The binder covers a patch on the Pterygota protein GUCD1 that consists mostly of loops, with some helix alongside. The patch mixes exposed hydrophobic side chains with polar groups and several basic residues. The binder is a 74-residue miniprotein with three helices. All structures and binding effects described here are computed, and none has been measured.

Target sequence: MEVSKYAEKNAQPRLELHLIHHRQRFNWDCGVSCVLMVLPPTQREHLLINFSEVCKAEGFNKSTWTIDLCYLLKRYGVSHLYCTVTLGIHPGYRGQSFYNKILQKDEERVTKRFLEAAERGILVRKASLTCEDLVHHLSESGPVILLTNASLLHCDICKVNKFTSELRGCLPWGTTYTGHYIVLCGYNLSNEKFLFRNPTFRNRVCAMSFAMLDEARCSYGTDEDAILIYSRSWT

Starting binder: MIEQLLEILENMIEKYKETPLGEEKEREKKEIISLMKRLKRLVDKEKDEDKKEEYKMTYAQLFETFLGILEDDN

A model of the two together, with the target as the first chain:
Amino acid sequence: MEVSKYAEKNAQPRLELHLIHHRQRFNWDCGVSCVLMVLPPTQREHLLINFSEVCKAEGFNKSTWTIDLCYLLKRYGVSHLYCTVTLGIHPGYRGQSFYNKILQKDEERVTKRFLEAAERGILVRKASLTCEDLVHHLSESGPVILLTNASLLHCDICKVNKFTSELRGCLPWGTTYTGHYIVLCGYNLSNEKFLFRNPTFRNRVCAMSFAMLDEARCSYGTDEDAILIYSRSWT
Amino acid sequence: MIEQLLEILENMIEKYKETPLGEEKEREKKEIISLMKRLKRLVDKEKDEDKKEEYKMTYAQLFETFLGILEDDN
């Protein structure tokens, strides 16, 4: 009974989808950078060349919400499913210190986009995904764009450790939510780790345990947002 | 004042990203670390709780950017 439940789904024991990495250029474009990593080559080139014009047309005025990324994916014809535990803007955000400034500019757009998603063929589902669901999707369909709390992210194989004596005094406050998008691109069942690409870094694949990544993507502020990408076969 | 120091920190991080490995880059690294520590102390003293949380979020974003550059350099 202690056999990994992930093996019971007939998933491959390990998997890495080989994506073309994209490093974010600004502190606000991590989500768009994740979209670039899941776009086919022609669409990726178009977005790279027309970045300013597309971002302006989509309304990305230095603030992207997960629903905005879905509209961007739809613009480029990428099949996807948006899973979230909150359809719309979470009511509890209204009490947050920064919320009034951001919400006043974003609330109308985000609310309208949720309301119009179905008409535009964008599938949004209220769901709480498990690690098993993510492994299954990766094994069968494609990468996943995840919203996380960056304060809880780390990489088990990277050389820089933010907990070193040199950086320890600079660590952000532990309770601060910092929304950040990553791309899940694989897993290894033998050590129960996800593989992901983080747009903060240059080209590399990061690794983090199922349990720790689950904490990072399920923390308050993330709405457990996930965009399941249905891509062609990766070779 | 905190807003201005956060802007200075952002600019220092952008410059650091483009500085070639060497003694100047190590000096810039130490200056960035020093400013981040100073910013934490100032933010801890901020009385306006709404601004304080906004500063903490901006700082956290800049810290993560800096961490990414440090990783690239290794």

At the start, binder helix 2 lies along the target stretch from E166 to W173. Helix 3 shares that stretch and extends to target R202 and R204, while helix 1 comes near target R23. Each trial alters the baseline, meaning the best design so far.

## Trial 1: K17Q

Q: What happens when K17Q removes a positive charge from binder helix 1?

A: Predicted affinity is about the same, and the baseline stays. Binder K17 sits near the like charge of target R23, whereas the glutamine only grazes that arginine. Binder K40 also gains contact with target L171. Any relief of repulsion seems too small to matter in this design.

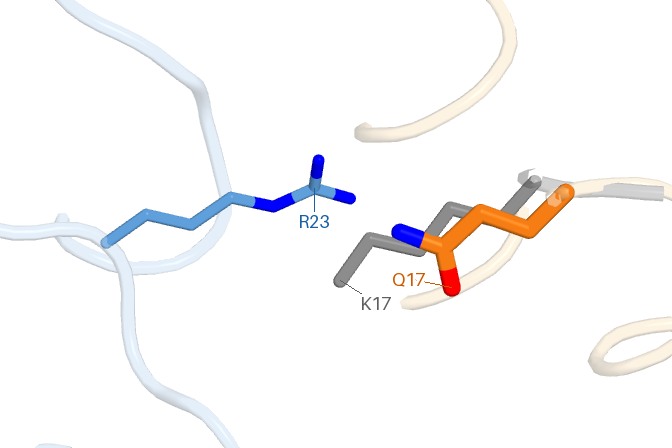
K17Q beside target R23, with the old side chain in gray, the new one in orange and target residues in blue. Only one of the repeated predictions is pictured each time, with dashes for its possible hydrogen bonds; the discussion ignores those that don't recur across predictions.

## Trial 2: L62N

Q: How does the binder respond to L62N, a polar replacement in helix 3?

A: The modelled interface is about as good as before, so the change is dropped. Neither side chain keeps a steady contact with the target, which probably explains the indifference. Binder N74 loses its contact with target V160 at no evident cost.

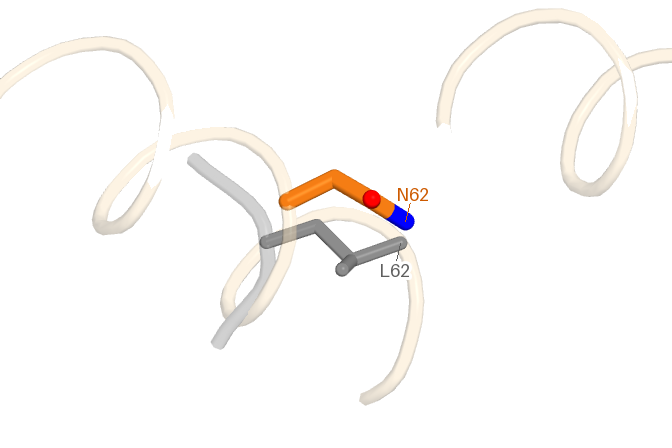
L62N, with no target residue close enough to be drawn.

## Trial 3: V43I/E64I/T65L

Q: What does V43I/E64I/T65L do by making helices 2 and 3 more hydrophobic?

A: It is predicted to strengthen binding and becomes the baseline. Binder I43 rests on target W173, as the valine did. Position 64 gives up a salt bridge to target K162, keeps A150 and adds T178 and T200. Binder T65 hardly reached target T200, while L65 lies against target N27. The added packing plausibly outweighs the lost salt bridge, but no single change can be given the credit.

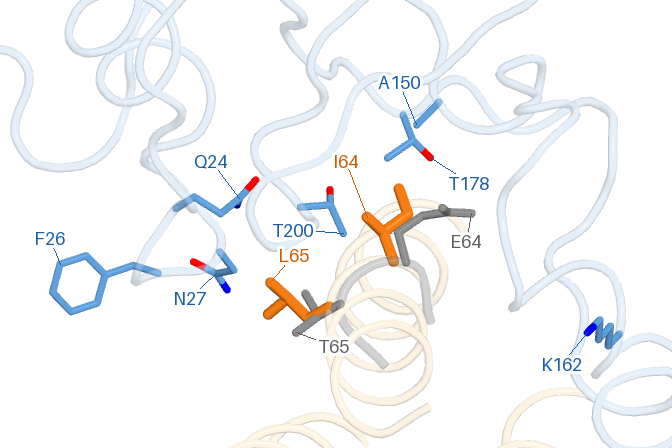
E64I and T65L among target Q24, F26, N27, A150, K162, T178 and T200.

## Trial 4: A60N

Q: A60N replaces a methyl group in helix 3 with an amide side chain. What follows?

A: Predicted affinity is higher, and the change is carried forward. Binder N60 keeps the alanine's contacts with target P172 and T178, and adds hydrogen bonds to T178 and the backbone of W173. Binder E53 also gains a hydrogen bond to target T176, although binder D44 and Y59 lose some packing. The amide appears to satisfy polar groups on this loop that alanine cannot.

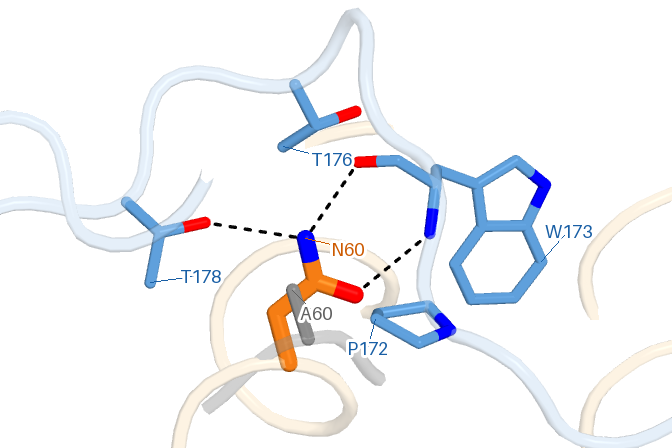
A60N with target P172, W173, T176 and T178.

## Trial 5: K56V

Q: What is the effect of K56V, which puts a short, branched side chain in helix 3?

A: The design is predicted to bind far more weakly, so K56 stays. Both residues touch target W173 and T176, and the hydrogen bond from binder E53 to T176 disappears. These contacts do not explain so large a drop. Valine's shorter reach and lower helix propensity may contribute.

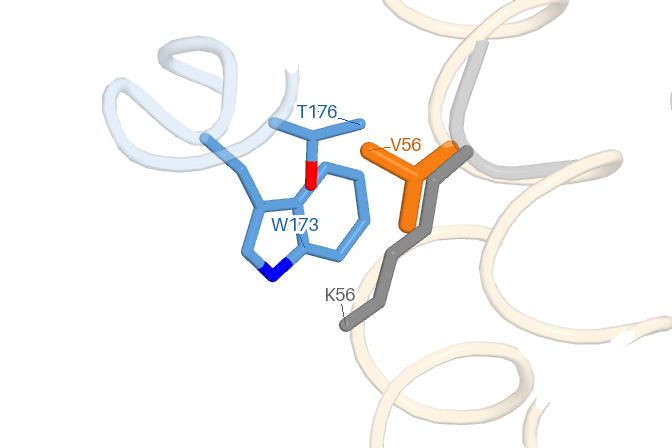
K56V next to target W173 and T176.

## Trial 6: K17Q

Q: How does K17Q in helix 1 fare on a baseline that now carries V43I/A60N/E64I/T65L?

A: The modelled interface improves, and Q17 joins the baseline. The lysine only brushed target R23 and R25, but the glutamine hydrogen-bonds to R23 and the backbone of R25. More of helix 1 engages too: binder E10 forms a salt bridge with target K62, and binder E14 meets target F26. In exchange, binder L65 loses target Q24, and binder E71 loses hydrogen bonds to the target backbone at K159 and V160.

The same change made no difference in trial 1. The intervening changes may have positioned helix 1 where the amide can find partners.

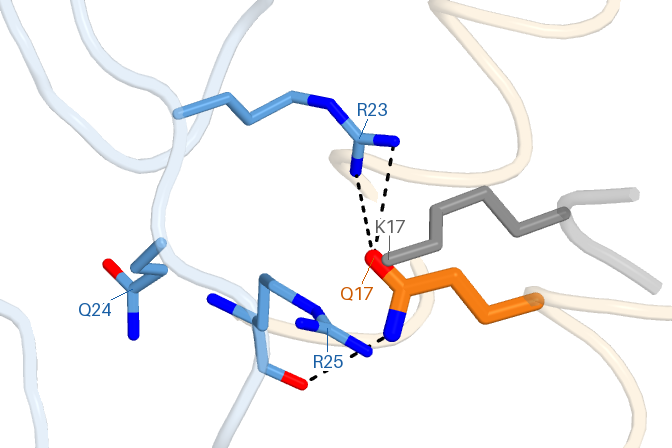
K17Q with target R23, Q24 and R25.

## Trial 7: E53S

Q: Does shortening a helix 3 side chain with E53S matter?

A: Predicted affinity hardly moves, and the baseline keeps E53. The glutamate touches and hydrogen-bonds to target T176, while serine bonds to target S97 instead. Binder M57 also loses contact with T176. One polar contact seems to substitute for another, suggesting that the bond to T176 is dispensable.

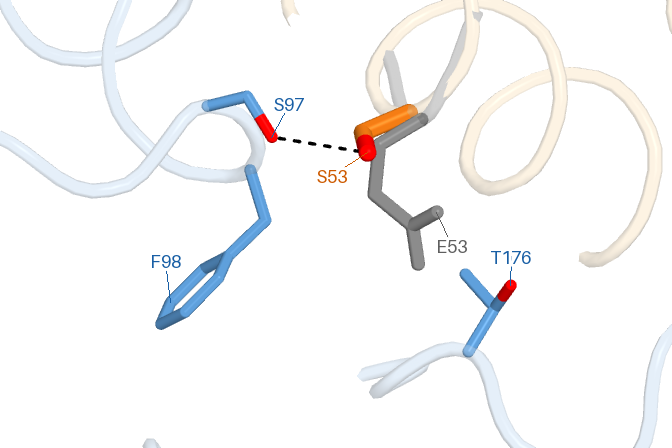
E53S near target S97, F98 and T176.

## Trial 8: E10L

Q: What comes of E10L, which trades an acid for a hydrophobic residue in helix 1?

A: It is predicted to weaken binding and is set aside. Leucine cannot replace the salt bridge to target K62 and scarcely reaches target N27. Binder Q17 also loses its hydrogen bonds to target R23 and R25. New hydrogen bonds from binder Q61 and D72 apparently do not compensate, so the charge pair may help hold helix 1 in place.

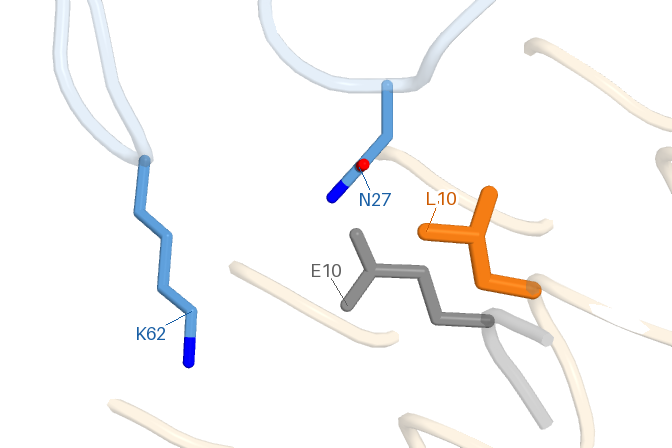
E10L with target N27 and K62.

## Trial 9: K29R/M57I/N74I

Q: K29R/M57I/N74I alters helix 2, helix 3 and the binder's last residue. What is the net result?

A: The modelled interface deteriorates, and none of the changes is kept. Binder R29 touches target E166 but lacks the lysine's salt bridge. Binder M57 lay against target F98 and T176, whereas I57 only skims T176 and Y177. Binder I74 gains packing on target K159 and F163, but binder Q17 loses its bond to target R23. The losses seem to dominate, though the cost cannot be assigned to one change.

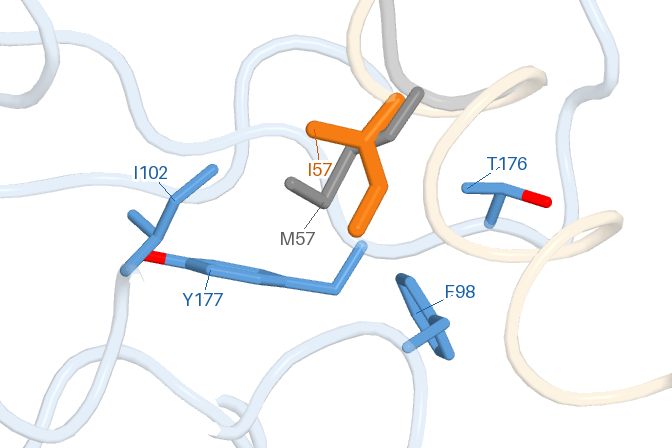
M57I among target F98, I102, T176 and Y177.

## Trial 10: L65E

Q: What happens when L65E introduces a negative charge into helix 3?

A: Predicted affinity is much lower, so L65 remains. The leucine packs against target F26 and N27, while glutamate makes only glancing contact with N27. Helix 1 suffers as well, as binder E10, E14 and Q17 lose their links to target K62, F26 and R23, respectively. A carboxylate is probably a poor neighbor for the aromatic ring, and the leucine may support this whole region.

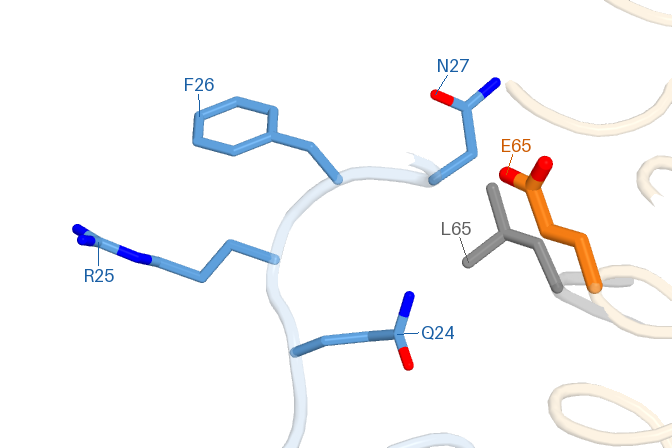
L65E beside target Q24, R25, F26 and N27.

## Trial 11: L62N

Q: What does L62N in helix 3 do on the present baseline?

A: The design is predicted to bind more tightly and becomes the baseline. Binder L62 now touches target N27, and asparagine preserves that contact while adding a hydrogen bond. In trial 2 this position had no steady partner. The likely difference is that the target's amide is now close enough to pair with another amide.

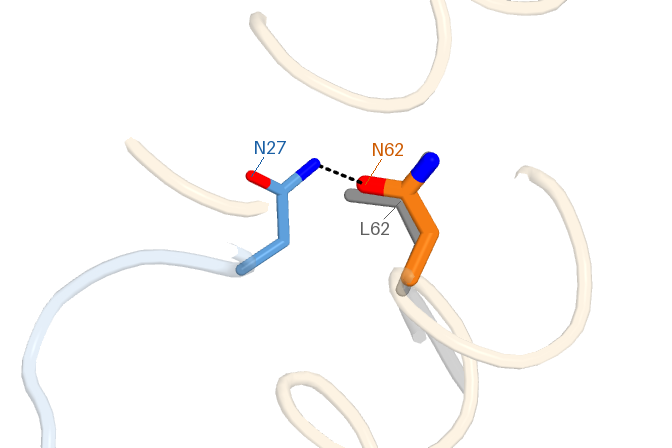
L62N next to target N27.

## Trial 12: I43V/F63W/E71G

Q: How does I43V/F63W/E71G, spread over helices 2 and 3, affect the design?

A: It is predicted to weaken binding, and the baseline stands. Binder V43 still touches target W173. Binder W63 retains target L167, L171 and P172 and adds C170. Glycine at 71, however, gives up a salt bridge to target R204 and packing on F163 and F201. The bridge from binder E10 to target K62 also goes. E71G is a plausible cause, particularly as glycine destabilizes helices, but it is not tested alone.

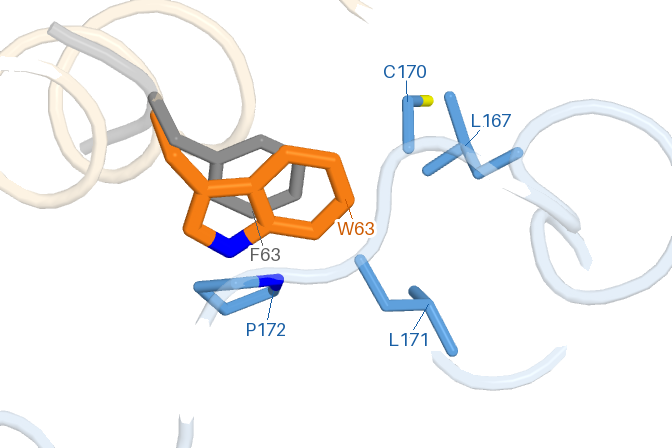
F63W with target L167, C170, L171 and P172.

## Trial 13: G68V

Q: G68V adds a side chain where helix 3 has none. What is the outcome?

A: The modelled interface deteriorates sharply, so G68 is retained. The glycine sits in light contact with target R23, T200 and F201. Valine packs against T200, but binder E10 loses its salt bridge and binder Q17 its hydrogen bonds. The extra bulk may prevent a close approach and shift helix 1 away from its partners.

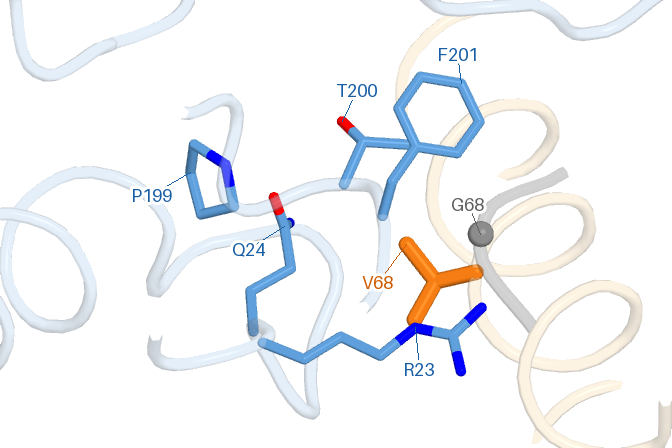
G68V among target R23, Q24, P199, T200 and F201.

## Trial 14: N60D

Q: What does N60D do by swapping an amide in helix 3 for an acid of similar shape?

A: Predicted affinity is lower, and the change is discarded. Aspartate keeps the packing on target P172 and T178 and the hydrogen bond to T178, but loses the bond to the W173 backbone. Binder E53 also lets go of target T176. Asparagine can both donate and accept hydrogen bonds, while a carboxylate only accepts, which may explain the preference.

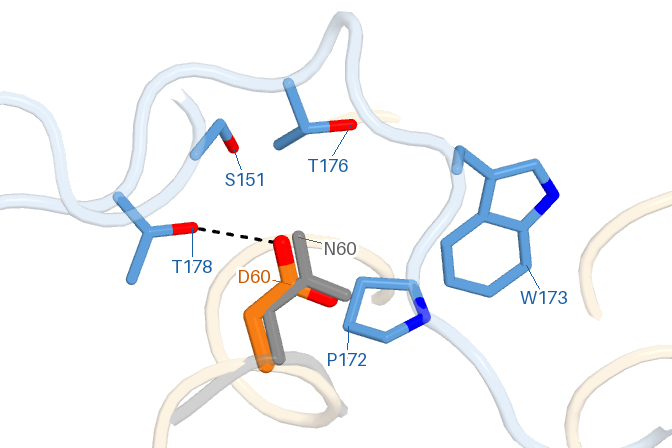
N60D with target S151, P172, W173, T176 and T178.

## Trial 15: D50S

Q: What follows from D50S, which removes a charge early in helix 3?

A: Predicted binding is essentially unchanged, and D50 stays. The aspartate only grazes target S97, whereas serine hydrogen-bonds to target N100. Binder E54 gains a salt bridge to target K101, and binder E53 shifts its packing from target T176 to S97. Extra contacts at this edge seem to be worth little.

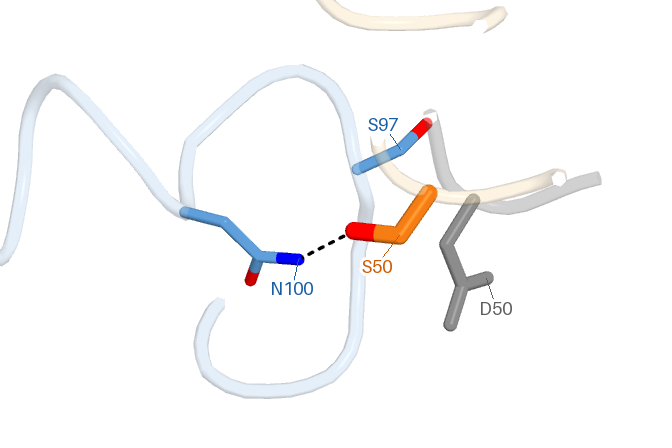
D50S near target S97 and N100.

## Trial 16: N60I

Q: How does helix 3 take a branched, nonpolar residue through N60I?

A: The design is predicted to bind much more weakly, so the baseline keeps N60. Isoleucine touches target P172, T176 and T178, but its side chain cannot hydrogen-bond to T178 or the W173 backbone. It probably covers polar groups without satisfying them. That would fit the smaller penalties, relative to asparagine, for compact alanine and for aspartate, which keeps the bond to T178.

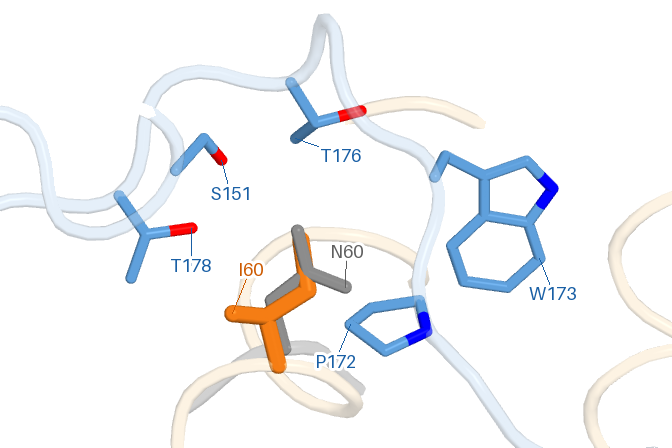
N60I with target S151, P172, W173, T176 and T178.

## Trial 17: D72E

Q: What is the effect of D72E, which lengthens an acid at the end of helix 3?

A: Predicted affinity is about level, and D72 remains. The aspartate touches and forms salt bridges with target R23 and R202, while glutamate engages only R23. Pairing with R202 therefore seems optional while the link to R23 holds.

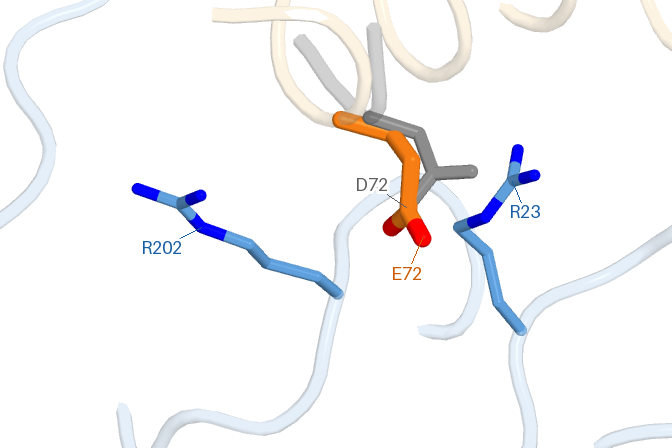
D72E beside target R23 and R202.

## The final design

The best design is the one from trial 11, which carries K17Q/V43I/A60N/L62N/E64I/T65L. It is predicted to bind far more tightly than the starting binder, and its interface is modelled with confidence.

Final binder: MIEQLLEILENMIEKYQETPLGEEKEREKKEIISLMKRLKRLIDKEKDEDKKEEYKMTYNQNFILFLGILEDDN

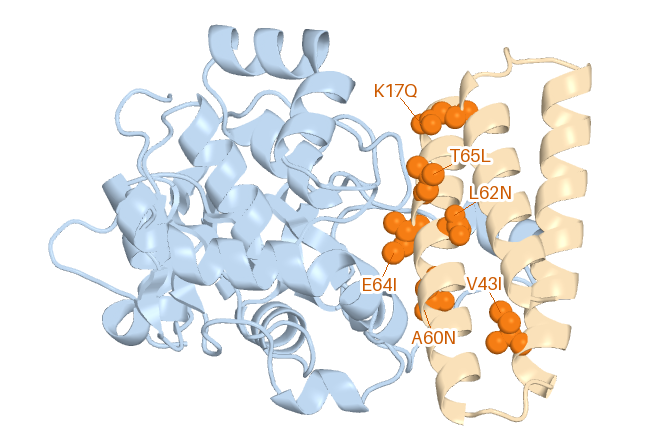
The whole final complex, with the target in pale blue, the binder in pale orange and side chains that differ from the start as orange spheres.

## What this target wants

The predictions favor hydrophobic packing along helices 2 and 3. Binder I43 meets target W173, F63 meets L167, L171 and P172, and I64 meets T200, though their separate contributions are untested. Binder L65, against target F26 and N27, has the most direct support.

They also favor neutral amides where target polar groups are within reach: binder N60 for target T178 and the W173 backbone, Q17 for R23 and the R25 backbone, and N62 for N27. The last two help only after other changes are in place. Acids suit the target's basic residues, notably binder E10 opposite target K62 and possibly binder E71 opposite target R204. Binder positions 50, 53 and 72 tolerate the polar replacements tried.

The predictions argue most strongly against valine in place of binder K56 or G68, a negative charge at 65 and a bulky nonpolar residue at 60. An acid at 60 and a leucine at 10 are also best avoided.